The target was a Sel1 repeat family protein from an Oceanospirillaceae bacterium, possibly a single domain of it, and the binder was a 122-residue nanobody.

Target sequence: MHSLHPWQSQVLLSYSLEDEVDMSQSGGHEFKLACQYEYQQSYLRAQFWYQTSARKGHHQGQNNLAVIYALGRVEQASPVDALNWLLKSAEQGDPLAKRNLTCLRIDSQTLSNQRFVI

Starting nanobody: EVQLQASGGGFVQPGGSLRLSCAASGSTFSSSAIGWFRQAPGKEREFVSAIINIGVEISYYADSVKGRFTISRDNSKNTVYLQMNSLRAEDTATYYCAPLADFLSGDRYTYWGQGTQVTVSS

Backbone model:
């Protein structure tokens, strides 16, 4: 059994179908679609619609996209992308994203694999 | 584009302390998240610490520095600090600071400044 990556937290929180969708932002329809696909465990389709929602600036979409990446629900999950989307969501005031940032463990080797040009 | 300047490095004996500073040159901080990174010759770059301020303050530390390094932010001076205590030879590196999002976007060609050298040797 392989141990979990430090950035994959067991307490990361997502919005679900039962939560109220923030319709004051663009991307609410796509967020709803993504939640439906996630409920069916269709993670690739959920990821597509969360990404569409997140790119439109929808804070709940940004949070849920980040959690899909952080939990490794899709094959090309990136811990860098997860952290970036959580930051964008939290900067908008999203309460789940703020909590998820406090729970996310950052593996220094994972972050150090990003290349700097000096 | 905001350039952040790391300073405060130097030569120190094992067990010693240094405080690094990260300040924006010519403009105020607007980023909610600042990170410290380091690279020793012949080694890959390594994440050290980050501070995020989004209504609450959240700090991250690499396991190798947790308990020895403390990151802090002084908004009145637009400066982020990295207090380094109990320094060890393996902490020897050039230290850089940057907006965390810029590091995380993976732009390998972004220039982060000259950094500040920390050398820990007997």
């Amino acid at each position: 059994m392989h141990s979990l990556h430090p950035w994959q937290s067991q307490v990361l929180l997502s919005y679900s179908l039962e939560d109220e969708v923030d319709m004051s932002q663009s991307g609410g329809h796509e967020f709803k679609l993504a939640c439906q696909y996630e409920y069916q465990q269709s993670y690739l389709r959920a990821q597509f619609w969360y990404q569409t929602s997140a790119r439109k600036g929808h804070h709940q979409g940004q949070n849920n996209l980040a959690v899909i990446y952080a939990l490794g629900r899709v094959e090309q999950a990136s811990p860098v992308d997860a952290l970036n989307w959580l930051l964008k969501s939290a900067e908008q005031g999203d309460p789940l994203a703020k909590r998820n940032l406090t729970c996310l463990r950052i593996d220094s080797q994972t972050l150090s694999n990003q290349r700097f040009v000096i | 584009e905001v350039q952040l300047q790391a300073s405060g490095g130097g030569f120190v004996q094992p067990g010693g302390s240094l405080r690094l500073s990260c300040a924006a040159s010519g403009s105020t901080f607007s980023s909610s998240a600042i990170g410290w990174f380091r690279q020793a010759p012949g080694k890959e770059r390594e994440f050290v610490s980050a501070i995020i301020n989004i209504g609450v303050e959240i700090s991250y530390y690499a396991d190798s520095v947790k308990g020895r390094f403390t990151i802090s932010r002084d908004n009145s001076k637009n400066t982020v600090y990295l207090q380094m205590n109990s320094l060890r030879a393996e902490d020897t590196a050039t230290y850089y600071c940057a907006p965390l999002a810029d590091f995380l976007s993976g732009d390998r060609y972004t220039y982060w400044g000259q950094g500040t050298q920390v050398t820990v040797s007997s």

The site comprised a helical surface, including target L83, L87, E91, L101 and L111, and loop residues such as Q114 and F116. Numbering was sequential along each chain and followed no antibody scheme. All structures and binding effects described here were computed, and none was measured.

## Variant 1: S32Y

Binder S32, in CDR1, lay against target E91 and hydrogen-bonded to it. With S32Y, the binder was predicted to grip the target about as well, and the starting design was retained. In a shifted pose, the tyrosine contacted target A90, E91 and K98 and hydrogen-bonded to K98, perhaps trading one polar contact for a comparable one.

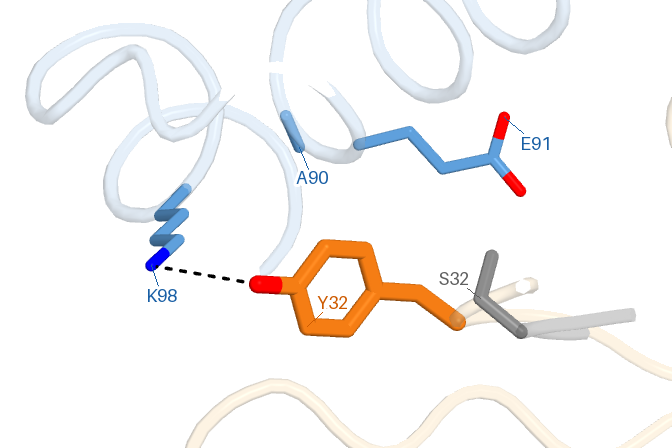
S32Y beside target A90, E91 and K98, with the old side chain gray, the new one orange and target residues blue. These views use one predicted model apiece and draw its polar contacts as dashes; the description keeps to bonds found in a majority of the models.

## Variant 2: A33E and Y111W

Binder A33 (CDR1) grazed target L87, while binder Y111 (CDR3) had no consistent contact. With A33E and Y111W, the binder was expected to bind far less tightly, and both were discarded. No reliable pose emerged. A charge beside hydrophobic L87 may have been costly, but the two effects could not be separated.

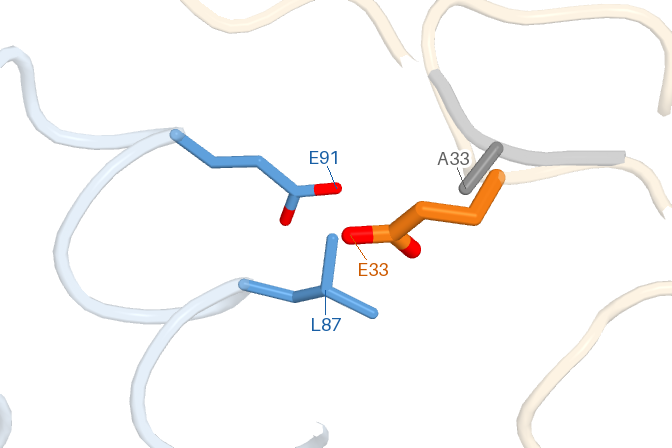
A33E, laid onto the earlier pose, with target L87 and E91.

## Variant 3: F103E

Binder F103, in CDR3, rested on target L111, Q114 and F116. The computed effect of F103E on binding was unfavorable, and it was not kept. The binder could not be placed confidently, probably because a carboxylate poorly replaced an aromatic ring on this largely nonpolar patch.

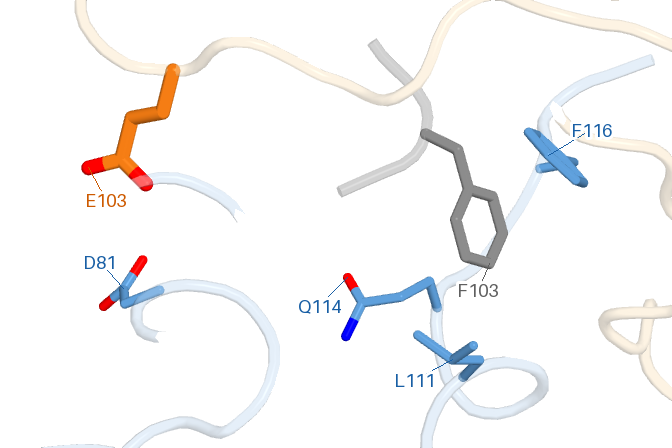
F103E, laid onto the earlier pose, with target D81, L111, Q114 and F116.

## Variant 4: G106L

Binder G106, in CDR3, only brushed target Q114. Introducing G106L left the predicted affinity about the same, so the starting design stood. The pose shifted, but leucine also merely skimmed Q114, suggesting that bulk alone offered little here.

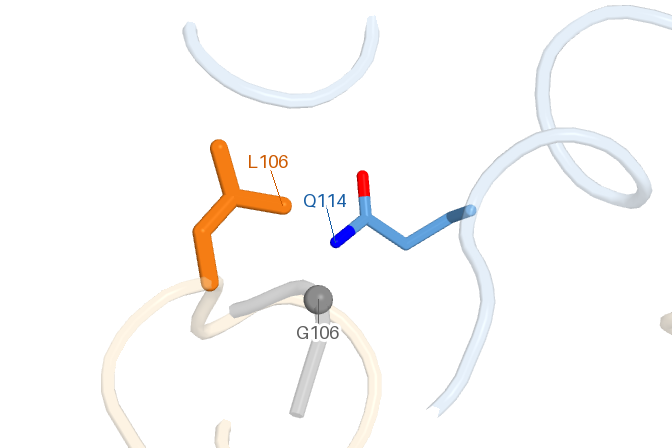
G106L near target Q114.

## Variant 5: F103W

F103W enlarged the binder ring that lay on target L111, Q114 and F116. The binder was predicted to grip the target far better and became the best design so far. Tryptophan contacted target S112 and Q114 and hydrogen-bonded to the L111 backbone, probably through the indole NH that phenylalanine lacks. The pose also shifted, bringing binder Y60 against target L111 and letting binder D63 hydrogen-bond to target S108.

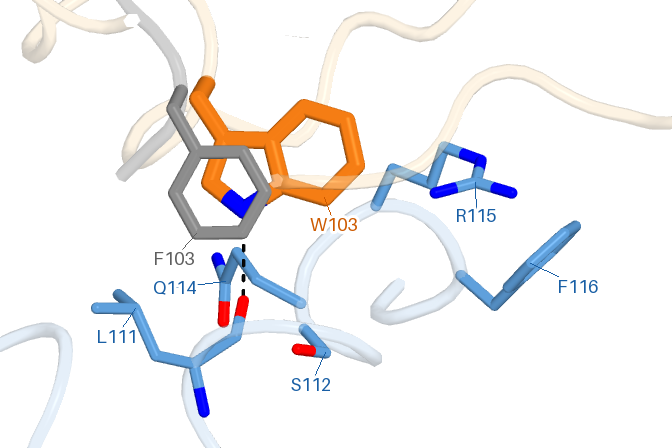
F103W among target L111, S112, Q114, R115 and F116.

## Variant 6: G106R and D107N

In CDR3, binder G106 lightly touched target Q114 and R115, and binder D107 made no lasting contact. With G106R and D107N, the binder was expected to bind more tightly, and both were carried forward. Arginine formed a salt bridge with target D81, hydrogen-bonded to Q114 and lay along Q114 and F116, whereas asparagine only grazed F116. The contacts pointed toward arginine, although this variant did not isolate either substitution.

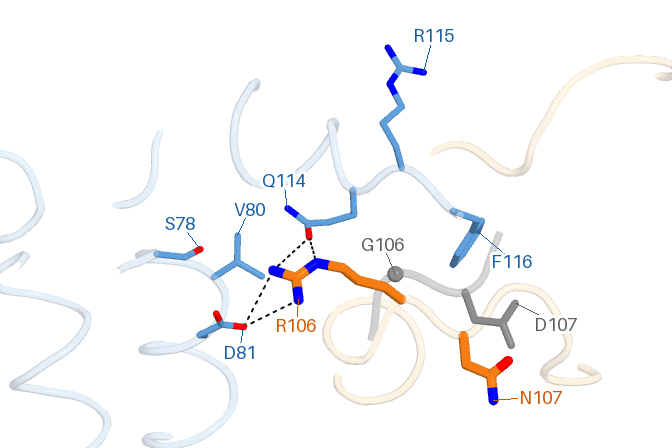
G106R and D107N near target D81, Q114, R115 and F116.

## Variant 7: S31N

Binder S31, in CDR1, hydrogen-bonded to target E91 in the best design so far. S31N had essentially no computed effect on binding and was not adopted. Asparagine made no persistent contact, so the serine's bond had probably contributed little.

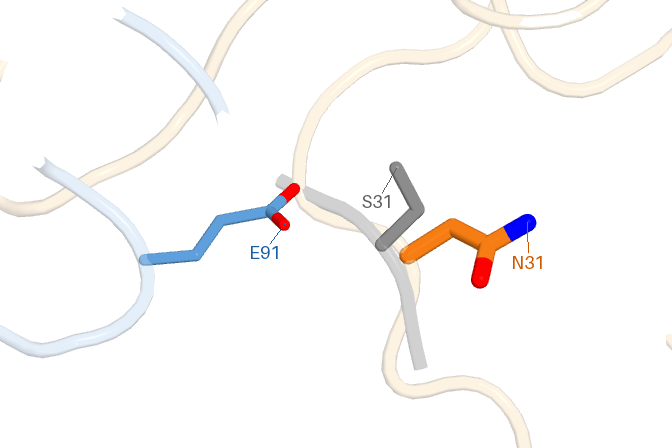
S31N near target E91.

## Variant 8: W103F

Binder W103 hydrogen-bonded to the target L111 backbone and now rested on Q114 and F116. Introducing the reversion W103F greatly lowered the predicted affinity, and tryptophan was retained. Phenylalanine contacted target L111 and Q114 but lacked the hydrogen bond, supporting the inference that this position needed a large ring with a donor.

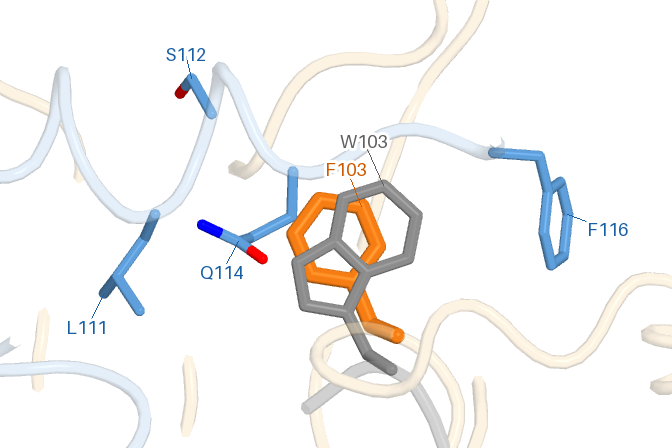
W103F among target L111, S112, Q114 and F116.

## Variant 9: A101S

Binder A101, in CDR3, made marginal contact with target N84. With A101S, the modelled grip was about the same, and alanine stayed. Serine likewise only brushed N84, its hydroxyl apparently adding nothing. A hydrogen bond from binder K66 to target S108 disappeared without evident cost.

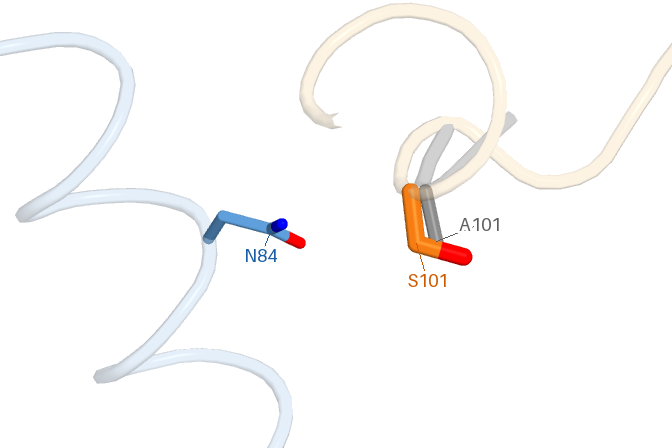
A101S near target N84.

## Variant 10: I52L

Binder I52, in CDR2, sat against target L87. With I52L, the binder was expected to bind less tightly, and the substitution was dropped. Leucine still met L87, so the contacts did not explain the decline. Isoleucine's branching may have fitted the local geometry better.

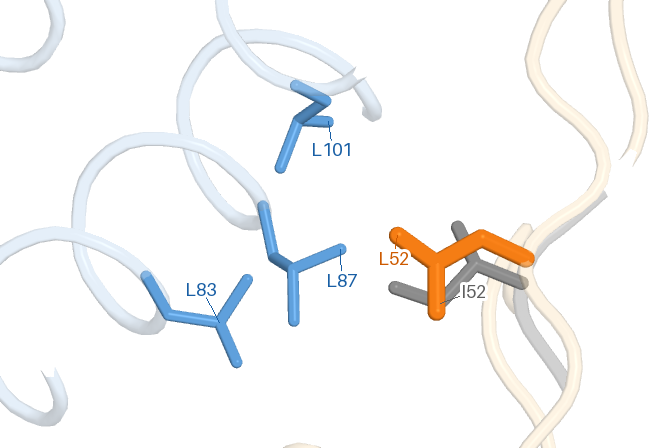
I52L with target L83, L87 and L101.

## Variant 11: N107M

Binder N107 skimmed target F116. The computed effect of N107M on binding was negligible, and asparagine remained. Methionine touched F116 just as lightly, suggesting a peripheral position that tolerated polar and nonpolar side chains alike.

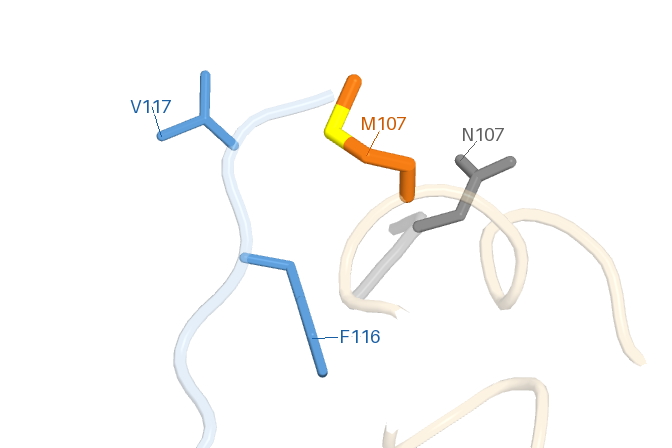
N107M near target F116 and V117.

## Variant 12: L100V

Binder L100, in CDR3, just reached target L83 and L87. Introducing L100V sharply lowered the predicted affinity, and it was rejected. Valine had no stable contact, and binder R106 no longer rested on target F116. The shorter side chain probably left a gap over the hydrophobic surface and may have unsettled CDR3.

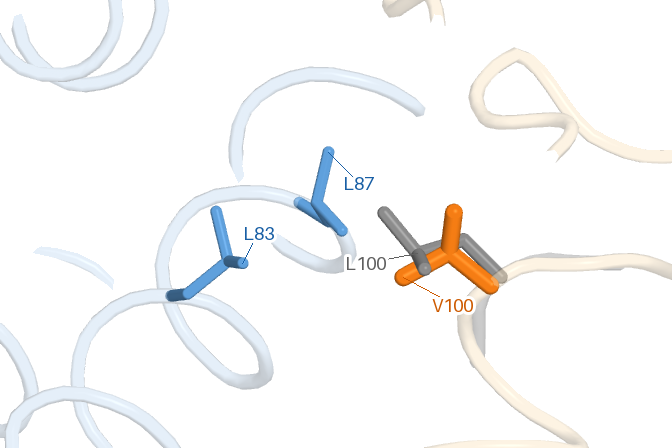
L100V with target L83 and L87.

## Variant 13: V56I and A101S

Binder V56 (CDR2) grazed target T102, and binder A101 grazed target N84. With V56I and A101S, the binder was predicted to grip about as well, and neither was kept. Isoleucine settled against T102, while serine remained marginal. Since A101S alone had been neutral, the closer T102 contact seemed to add little.

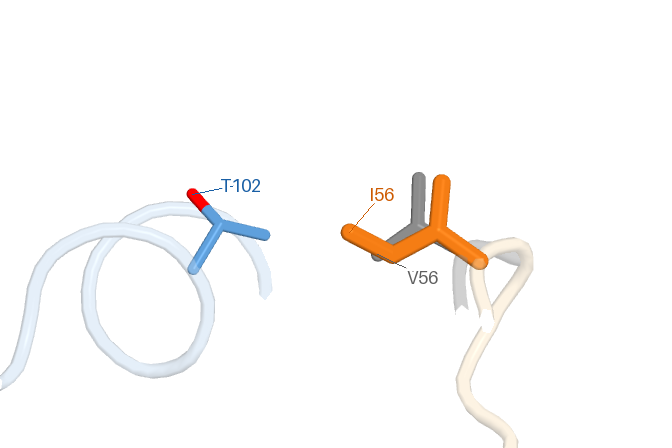
V56I beside target T102.

## Variant 14: R106W

Binder R106 paired with target D81, hydrogen-bonded to Q114 and lay on Q114 and F116. With R106W, the binder was expected to bind less tightly, so arginine stayed. Tryptophan lost these interactions and only brushed target R115 and V117. Together with the neutral G106L, this suggested that arginine's reach and polar tip mattered more than size.

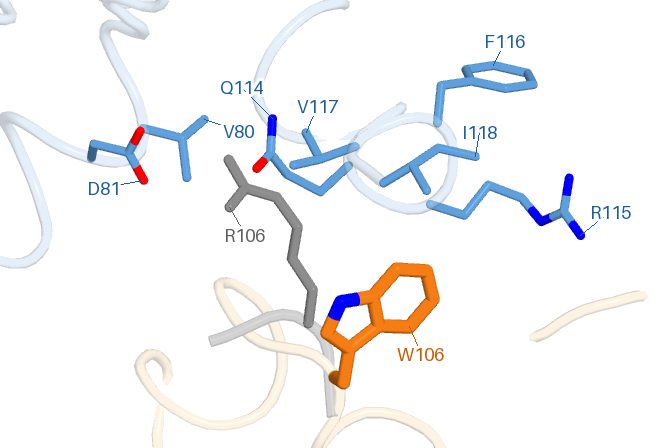
R106W with target D81, Q114, R115, F116 and V117.

## Variant 15: A33P

Binder A33 now sat against target L87. The computed effect of A33P on binding was strongly unfavorable, and it was discarded. Proline made no consistent contact, and neighboring binder S32 lost its hydrogen bonds and packing with target E91. Proline, which restricts the backbone and lacks an amide hydrogen, may have distorted CDR1.

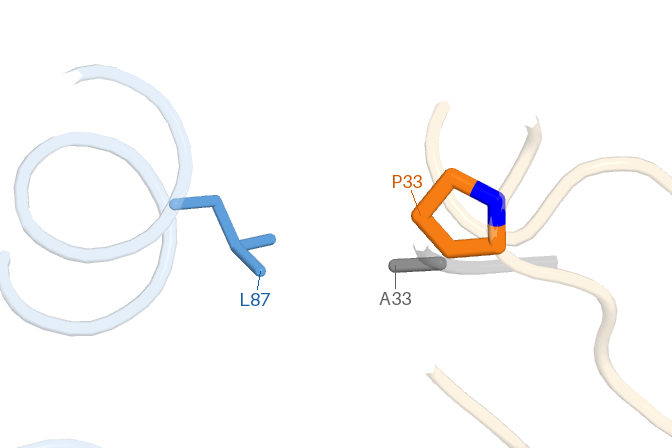
A33P near target L87.

## Variant 16: R108I

Binder R108, in CDR3, lay on target F116 and I118. Introducing R108I roughly preserved the predicted affinity, and the best design so far was unchanged. Isoleucine had no regular contact, while binder S105 gained a hydrogen bond to target N84. Either the arginine contacts were dispensable or the new bond offset their loss.

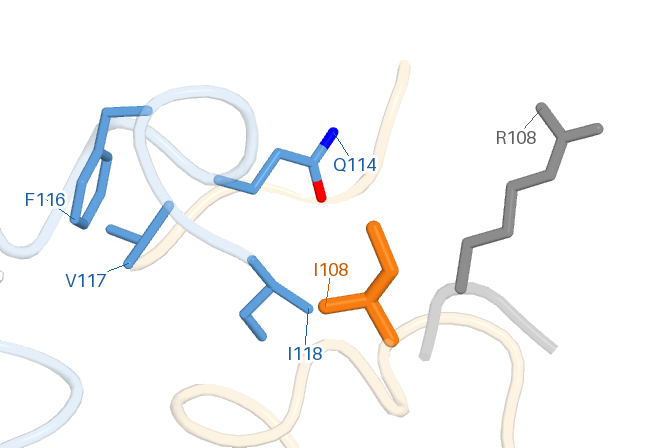
R108I with target Q114, F116, V117 and I118.

## Variant 17: L104N

Binder L104, in CDR3, nestled against target V80, L83 and N84. With L104N, the binder was predicted to grip far worse, and leucine was retained. Asparagine did not engage the target, and the pose shifted, separating binder Y60 from target L111. A polar amide probably could not replace leucine as an anchor on V80 and L83.

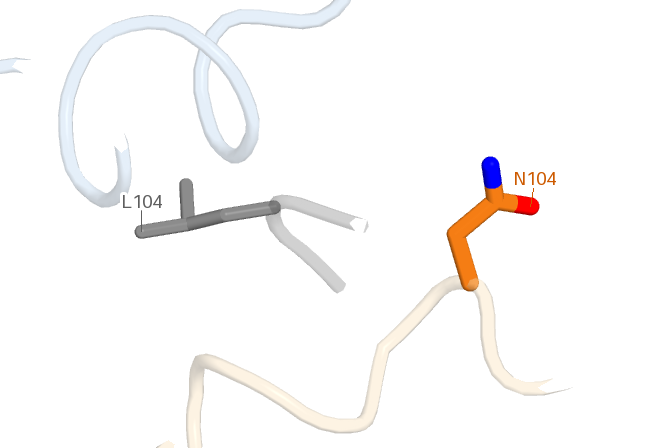
L104N, with the old binder laid onto the new pose and no target residue close enough to be drawn.

## Variant 18: L100F

L100F replaced the binder leucine that lightly touched target L83 and L87. The binder was expected to bind more tightly, and the substitution was kept. Phenylalanine packed against target L83 and L111, and binder W103 and L104 gained backbone hydrogen bonds to target Q114, although binder I52 left target L87. The progression from valine through leucine to phenylalanine suggested a hydrophobic space that rewarded filling.

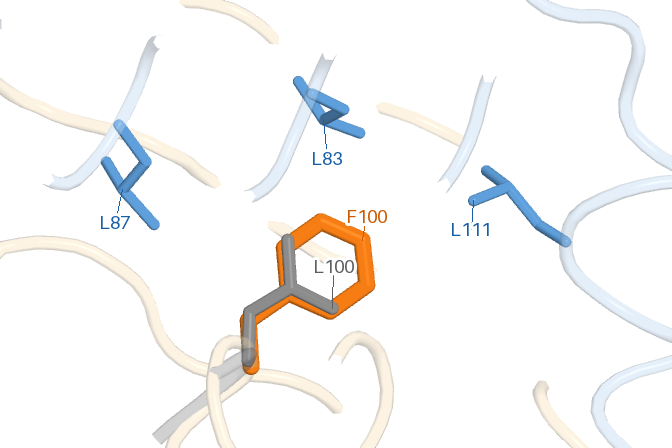
L100F with target L83, L87 and L111.

## The final design

The best design overall carried L100F, F103W, G106R and D107N, all in CDR3. It had a confidently modelled interface and was predicted to bind far better than the starting nanobody.

Final sequence: EVQLQASGGGFVQPGGSLRLSCAASGSTFSSSAIGWFRQAPGKEREFVSAIINIGVEISYYADSVKGRFTISRDNSKNTVYLQMNSLRAEDTATYYCAPFADWLSRNRYTYWGQGTQVTVSS

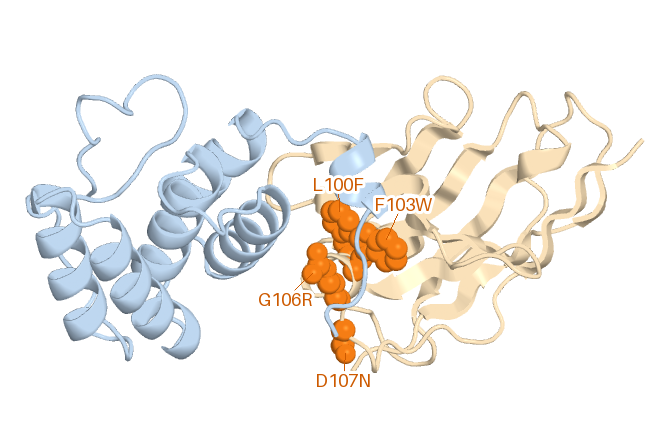
The final complex, with the target pale blue, the binder pale orange and side chains differing from the start as orange spheres.

## What the target wanted from a binder

The predictions favored an interface anchored by CDR3. Binder position 103 was best served by tryptophan, which could both cover target Q114 and hydrogen-bond to the L111 backbone. Position 100 favored a large hydrophobic side chain, phenylalanine, against target L83 and L111, and position 104 favored leucine on target V80, L83 and N84. At position 106, arginine suited target Q114 and F116. Its salt bridge to target D81 was absent from the final model, making that pairing less certain.

Around this core, the predictions favored keeping binder A33 against target L87 and isoleucine at binder position 52, although the reason for the latter remained unclear. Binder I54, I58 and Y60 supplied further packing on target L101 and nearby residues. Binder positions 31, 32, 56, 101, 107 and 108 tolerated the substitutions tried without predicted gain.

The predictions argued against glutamate or a return to phenylalanine at binder position 103, a smaller side chain at 100, a polar amide at 104, tryptophan at 106 and proline at 33. Glutamate at 33 was also suspect, but was tried only alongside another substitution.